Scientist: The target is a dinitrogenase iron-molybdenum cofactor biosynthesis protein from Bacillota, or possibly one domain of it. The site is a mostly helical surface flanked by loops, and the binder is an antibody Fv.

The target sequence: MKIAVNYDNGNIFQHFGSTKQFKLYEVENQKVVSTRLLDANPQGHATLAVQLIDEKVNVVICGTLGMRMLNLLEEGGIEVCGNVEGSCDQAVEAYLEGNLQYSKEAHACSCSH

The starting design: VH: EVQLVESGGGLVQPDGSLRLSCAVSGYTLDGDDQLNWIRQTPGKGLEWVASVFGEVVTFYNPSVKGRITISRDGSKNTFYLQMNSLRAEDTAVYYCAKAEIYDYVDVPDVWGQGTLVTVSS VL: DIQLTQSPSSLSASVGDRVTITCRASKSLIINGRNYLNWYQQKPGRAPKLLIYAASSLQSGVPSRFSGSGSGTHFTLTISSLQPEDFATYYCQQGFVTSTTFGQGTKVEIK

Structure prediction before any mutation:
């Protein structure tokens, strides 16, 4: 299983469409076995959803995102855990324990320019 | 009021090329818009042709992939359908459409009037 | 690839009749609890007009005699009391962004 987190220096980057890096977590038997940083497509926006789909990501943990971003990710088979703040590593651990608080709230606006 | 207007239709020879334009007014296209081309023939009804998300993320009906390209010029508030290697089966009325979001569902709702493309020798 | 099959392909009806049109999808249209199935009305020489989105939600400005129902792979458009302006062709559409398809249409004609 592969989990992606919108990454900013250890913390979850809040605006999905402007993400510069993802942290990828390889998970086996409910444990993280490796991690790597992935440079986000500099074009951003919808290209980021395609990028995560091509990386075979199963779950993304993120901050805020637009409705179309949400639709692309979910149509691509990615579970979206939105409106999460704080440490990337702690959020992934909480997800694996079943304790992550998140929502699927999306923002139907051009805030990601 | 958001309005879409197609242009560039007409008569073209087989194996020829044609570029359709869709001008958008009453709204400025942004990086999250979903834009579509949908065509219609009397015998086959409505057929989706292509979509573009923002400027670079594109999806195509397999029947047209490799011959037809959707693109967008955000500076002109316009998107396009470039059609190459045209065949008789490409004869149709071509609609452009912009999707609107209703309760998290993205739905082609704002349509142009259509432009006729006729492929004949 | 998702195929949509409408039934019937055409029907004749009188003003005041109850009309039911079905749409069957080759795969489930549910993602995260939402049905990605829309209904359109088209009159000759006009662009399609959205009637119903997400299987059962009535588009603003559409008369309440139109209703949608169903889920997953089986969907129904109902016109409870057919009016003269309802003689048109009706299409279902599965609304996946990566590959959308339309049903073949159902023509509703005056008897």
């Amino acid at each position: 299983m592969k989990i992606a987190v919108n990454y900013d220096n250890g913390n979850i980057f809040q605006h999905f469409g402007s993400t510069k890096q993802f942290k990828l977590y390889e998970v086996e038997n409910q444990k993280v076995v490796s991690t790597r940083l992935l440079d986000a497509n500099p074009q951003g926006h919808a290209t980021l959803a395609v990028q995560l789909i091509d990386e075979k990501v199963n779950v993304v943990i993120c901050g805020t995102l637009g409705m179309r971003m949400l639709n692309l990710l979910e149509e691509g088979g990615i579970e979206v855990c939105g409106n999460v703040e704080g440490s990337c590593d702690q959020a992934v651990e909480a997800y694996l324990e079943g304790n992550l608080q998140y929502s699927k709230e999306a923002h139907a606006c051009s805030c990601s320019h | 009021e958001v309005q879409l207007v197609e242009s560039g239709g007409g008569l073209v020879q087989p194996d020829g090329s044609l570029r359709l334009s869709c001008a958008v007014s009453g709204y400025t296209l942004d990086g999250d818009d979903q834009l579509n081309w949908i065509r219609q023939t009397p015998g086959k009804g409505l057929e989706w042709v292509a979509s573009v998300f923002g400027e670079v993320v594109t999806f195509y009906n397999p029947s047209v992939k490799g011959r037809i390209t959707i693109s967008r010029d955000g500076s002109k508030n316009t998107f396009y359908l470039q059609m190459n290697s045209l065949r008789a089966e490409d004869t149709a009325v071509y609609y452009c459409a912009k999707a609107e979001i209703y309760d998290y569902v993205d739905v082609p709702d704002v349509w142009g009037q259509g432009t006729l493309v006729t492929v004949s020798s | 690839d998702i195929q949509l099959t409408q039934s019937p392909s055409s029907l004749s009806a009188s003003v005041g009749d109850r009309v039911t049109i079905t749409c069957r999808a080759s795969k489930s249209l549910i993602i995260n609890g939402r049905n990605y199935l829309n209904w359109y009305q088209q009159k000759p020489g006009r662009a399609p007009k959205l009637l119903i989105y997400a299987a059962s939600s009535l588009q603003s400005g559409v008369p309440s005699r139109f209703s949608g129902s169903g889920s997953g792979t089986h969907f129904t458009l109902t016109i409870s009391s057919l009016q003269p302006e309802d003689f048109a062709t009706y299409y279902c559409q599965q609304g996946f962004v990566t590959s959308t398809t339309f049903g073949q249409g159902t023509k509703v004609e005056i008897k």

Colleague: Numbering runs sequentially along each chain. The structures and binding changes are all computed by a model that rates each variant's interface, and nothing is measured. Each mutant is compared with the parent, the best design so far.

Scientist: Take light-chain I to V at position 31, in CDR-L1. The isoleucine rests against target E74 and E75.

Colleague: The mutant is far less likely to bind, by the model. It has no reliable pose, so why one methylene matters so much is unclear.

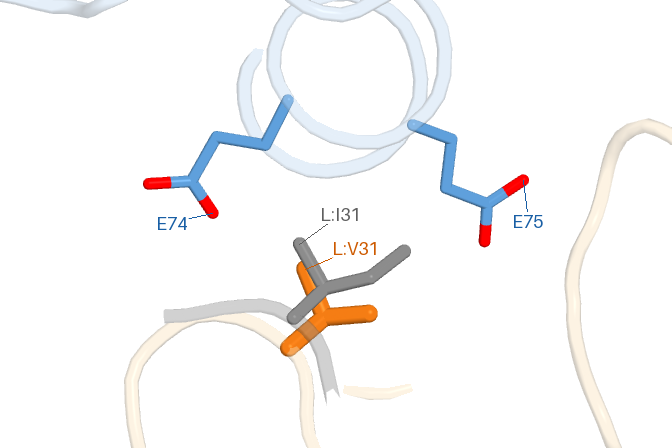
Light-chain I to V at position 31 beside target E74 and E75, with the old side chain gray, the new one orange and target residues blue. These views use one predicted model apiece and draw its polar contacts as dashes; only those that persist from model to model count as bonds in the text.

Scientist: What about light-chain V to T at position 97 with S to R at position 99, in CDR-L3? V97 touches target L72 and hydrogen-bonds to E75 through its backbone, while S99 grazes E75.

Colleague: That is a large predicted loss, with no trustworthy pose. Threonine may be too polar beside L72, or arginine too bulky, but the two cannot be separated.

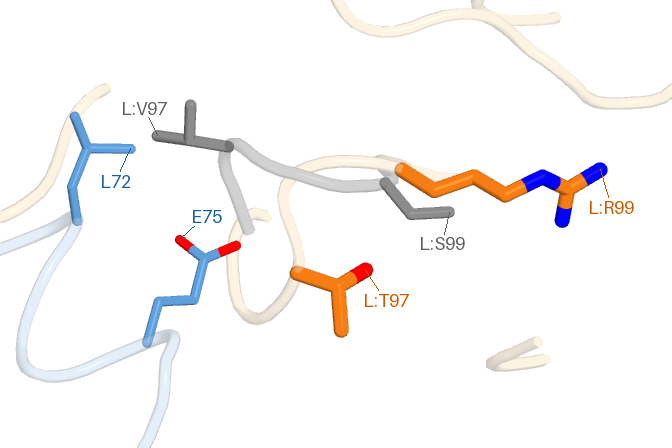
Light-chain V to T at position 97 and S to R at position 99, laid onto the parent's pose near target L72 and E75.

Scientist: And heavy-chain D to F at position 32 with D to R at position 106? D32 makes a backbone hydrogen bond to target R68, and D106 a salt bridge to it.

Colleague: The pair is predicted to destabilize the complex severely, and the model cannot place the mutant confidently. Both acids go and a positive charge arrives, which plausibly repels R68, though neither edit is tested alone.

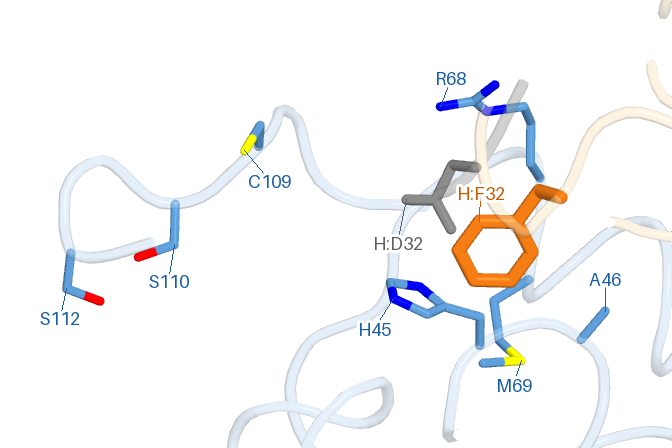
Heavy-chain D to F at position 32, with target residues including H45, A46, R68 and M69.

Scientist: Heavy-chain G to D at position 31, in CDR-H1? The glycine only brushes target H45.

Colleague: Predicted affinity is higher, and this mutant becomes the parent. Aspartate also only brushes H45, so contacts don't explain the gain. An acid may suit the surroundings of that histidine.

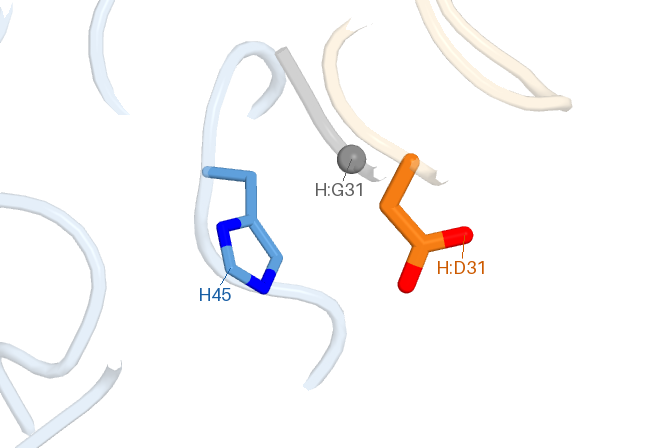
Heavy-chain G to D at position 31, near target H45.

Scientist: How about light-chain N to H at position 32 with Y to R at position 36? N32 lies against target E74 and hydrogen-bonds to it, and Y36 hydrogen-bonds to N71.

Colleague: Together they are predicted to be beneficial, and both are carried forward. Each hydrogen bond survives, and the histidine also reaches L70 and K104. Light-chain I31 loses E75, but light-chain V97 now touches N71, heavy-chain D106 hydrogen-bonds to N71, and heavy-chain D31 settles against H45. The broader contact probably helps, though neither edit can take the credit alone.

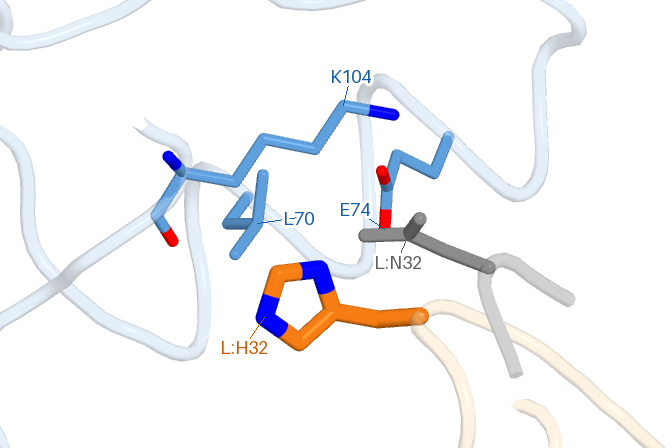
Light-chain N to H at position 32, with target L70, E74 and K104.

Scientist: What does heavy-chain I to E at position 101 do? This CDR-H3 isoleucine packs against target M67 and R68.

Colleague: Predicted affinity is much lower. Glutamate forms a salt bridge with R68 but gives up the packing, and heavy-chain D32 loses its backbone bond to R68. Nonpolar cover over the methionine and the arginine's stem seems worth more than another charge pair.

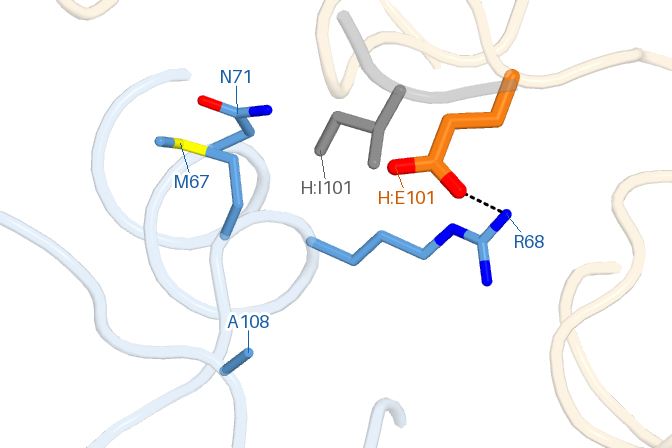
Heavy-chain I to E at position 101, with target M67, R68, N71 and A108.

Scientist: Light-chain V to I at position 97? In the parent, the valine touches target N71, L72 and E75, with a backbone bond to E75.

Colleague: It is predicted to be neutral, so valine stays. Isoleucine keeps the same contacts, although heavy-chain D31 slips off H45 and heavy-chain V57 off V50. The extra carbon apparently fits without adding anything.

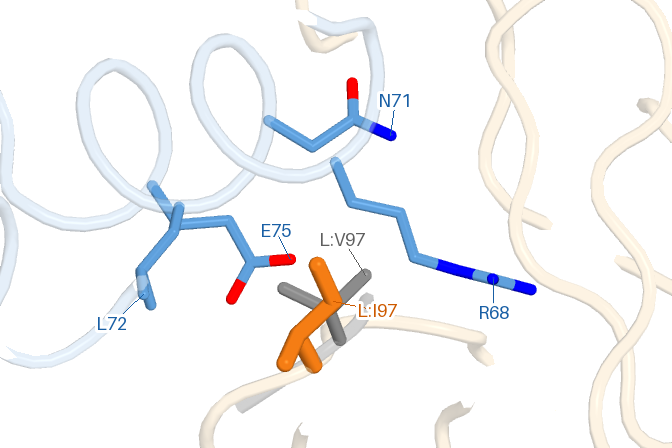
Light-chain V to I at position 97, with target R68, N71, L72 and E75.

Scientist: Consider heavy-chain V to K at position 57, in CDR-H2. The valine sits on target A46, T47 and V50.

Colleague: The model makes this mutant much less likely to bind. Lysine keeps only V50, and elsewhere the antibody loses packing against L70. A long, charged side chain is probably a poor match for this small, largely nonpolar patch.

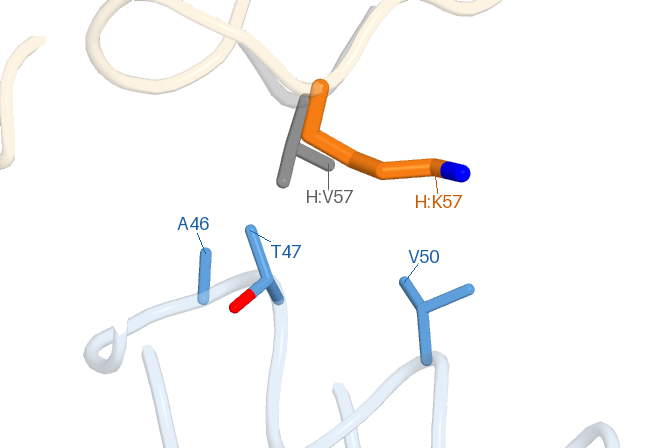
Heavy-chain V to K at position 57, with target A46, T47 and V50.

Scientist: And light-chain I to K at position 31 with G to N at position 95? Here I31 just skims target E74, and G95 skims E75.

Colleague: The pair is predicted to be strongly deleterious. Lysine only grazes N71 and E74, with no salt bridge, and asparagine finds no lasting contact. The pose shifts, pulling heavy-chain I101 off M67 and heavy-chain Y104 off L70. Either edit might upset how the light-chain loops sit.

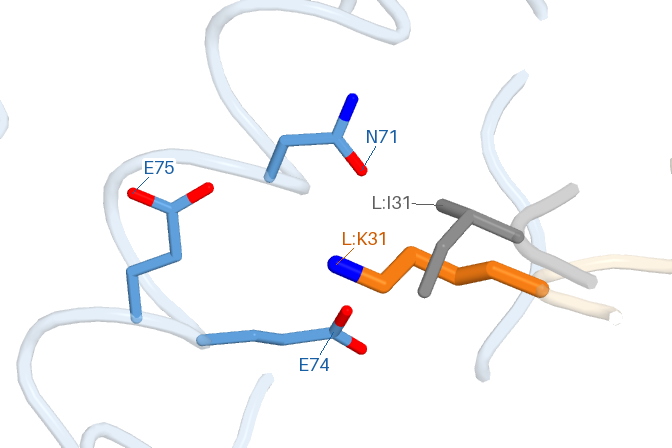
Light-chain I to K at position 31, with the parent laid onto the new pose near target N71, E74 and E75.

Scientist: What about heavy-chain Y to G at position 104, in CDR-H3? The tyrosine packs against target M67, L70 and A106. It hydrogen-bonds to the backbone of A106, and its own backbone bonds to N71.

Colleague: That is a predicted loss. Only the backbone bond to N71 remains, and light-chain H32 and V97 lose L70 and N71 respectively. The ring likely both covers the target and supports nearby contacts.

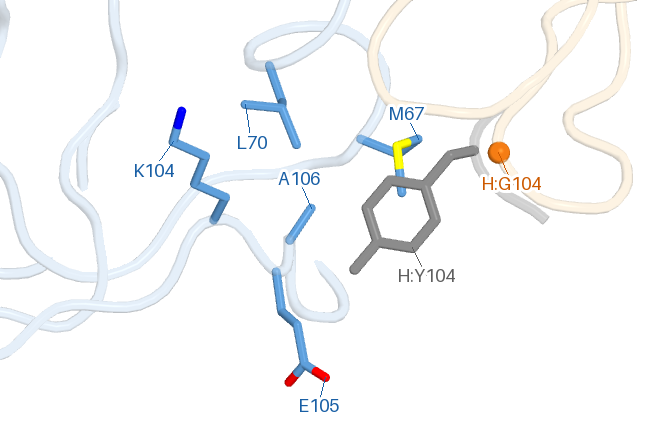
Heavy-chain Y to G at position 104, with target M67, L70, K104, E105 and A106.

Scientist: Suppose that same heavy-chain tyrosine, on target M67, L70 and A106, goes from Y to R at position 104?

Colleague: Predicted affinity is lower here too. Arginine keeps M67 and the N71 bond and adds a salt bridge to E105, but loses L70 and A106. The charge pair, probably exposed to water, seems not to repay those losses.

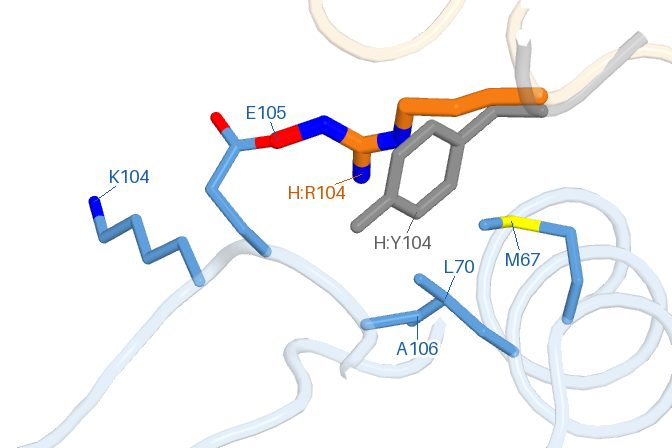
Heavy-chain Y to R at position 104, with target M67, L70, K104, E105 and A106.

Scientist: Heavy-chain D to E at position 31? The aspartate now rests against target H45.

Colleague: The prediction is essentially unchanged, and aspartate stays. Glutamate touches H45 as well, which suggests that either length of acid will do.

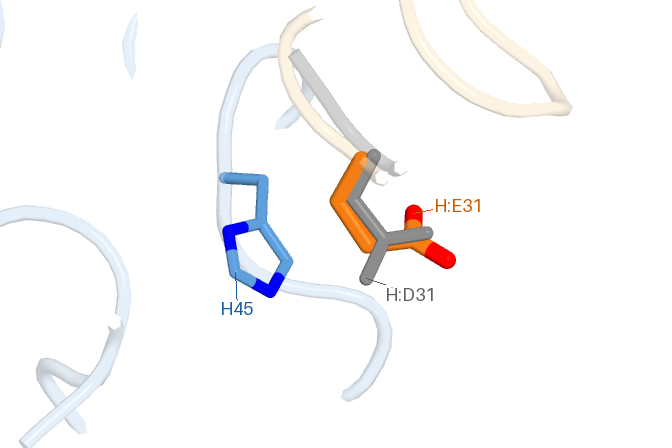
Heavy-chain D to E at position 31, beside target H45.

Scientist: How does heavy-chain Y to F at position 104 fare? It takes just the hydroxyl from the ring that meets target M67, L70 and A106.

Colleague: It is predicted to destabilize the complex. Phenylalanine keeps M67 and the N71 bond and touches A108, but loses L70 and both contacts with A106. The hydroxyl may anchor the ring in place. All three replacements lack the A106 bond, and all cost light-chain H32 its contact with L70.

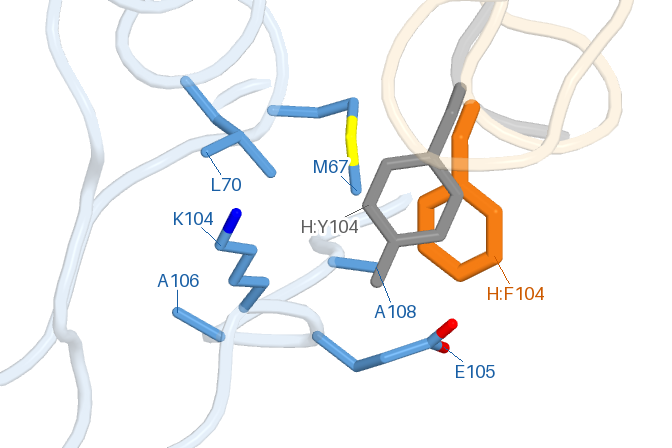
Heavy-chain Y to F at position 104, with target residues including M67, L70, A106 and A108.

Scientist: And heavy-chain F to D at position 53, in CDR-H2? In the parent, the ring leans on target R68.

Colleague: This mutant is less likely to bind, by the model. Aspartate still touches R68 but forms no salt bridge, and light-chain V97 loses N71. A broad ring probably shelters the arginine better than a short acid does.

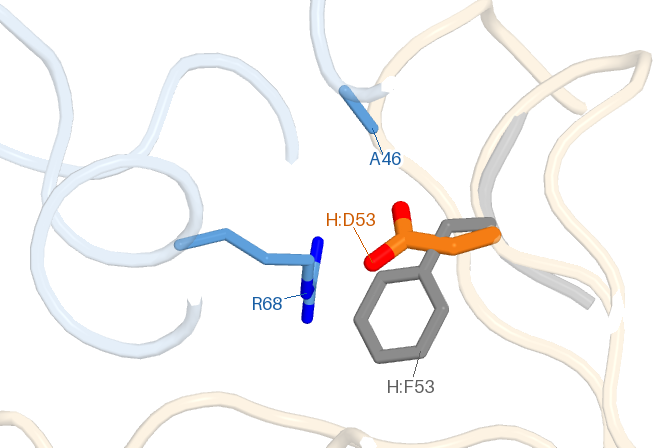
Heavy-chain F to D at position 53, with target A46 and R68.

Scientist: What about heavy-chain Q to Y at position 34, in CDR-H1? The glutamine lies against target R68.

Colleague: It is predicted to stabilize the complex, and the tyrosine is kept. It also lies against R68, while heavy-chain F53 gains contact with A46. An aromatic face can attract arginine's positive charge, which may account for the gain.

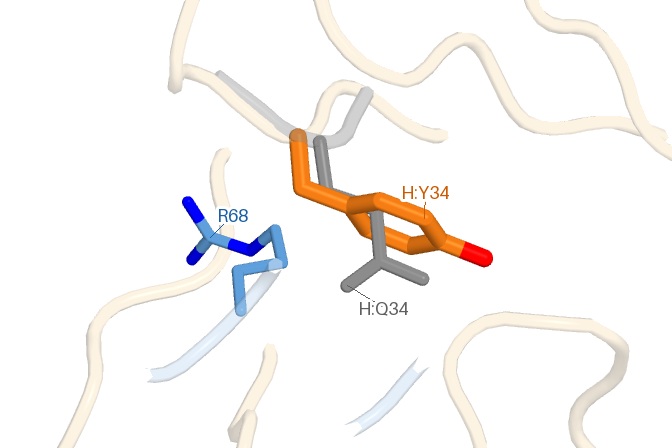
Heavy-chain Q to Y at position 34, beside target R68.

Scientist: Which design comes out best overall?

Colleague: That last mutant, which has a confidently modelled interface and is far more likely to bind than the start, by the model. It carries heavy-chain D31 and Y34 with light-chain H32 and R36. In this structure, D31 also hydrogen-bonds to target H45, and H32 to the backbone of target K104.

Its sequence: VH: EVQLVESGGGLVQPDGSLRLSCAVSGYTLDDDDYLNWIRQTPGKGLEWVASVFGEVVTFYNPSVKGRITISRDGSKNTFYLQMNSLRAEDTAVYYCAKAEIYDYVDVPDVWGQGTLVTVSS VL: DIQLTQSPSSLSASVGDRVTITCRASKSLIIHGRNRLNWYQQKPGRAPKLLIYAASSLQSGVPSRFSGSGSGTHFTLTISSLQPEDFATYYCQQGFVTSTTFGQGTKVEIK

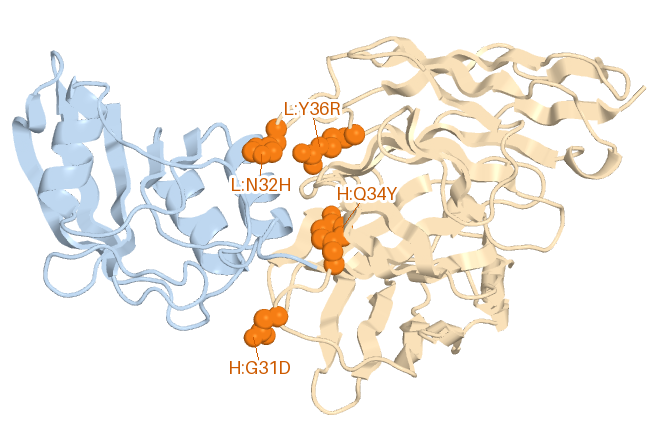
The whole final complex, with the target pale blue, the binder pale orange and side chains that differ from the start as orange spheres.

Scientist: So what does this target want from a binder?

Colleague: The predictions favor surrounding target R68 with heavy-chain aromatics at 34 and 53, isoleucine at 101 and the salt bridge from D106. They also favor heavy-chain tyrosine at 104 for M67, L70 and A106, valine at 57 for the A46, T47 and V50 patch, and either acid at 31 beside H45.

On the light chain, they favor H32 and R36 as a pair, bonding to target E74 and N71, isoleucine at 31, and valine or isoleucine at 97 against L72. They argue against shortening light-chain I31, dropping the hydroxyl of heavy-chain Y104, or replacing heavy-chain packing residues with charged ones, even when a new salt bridge forms.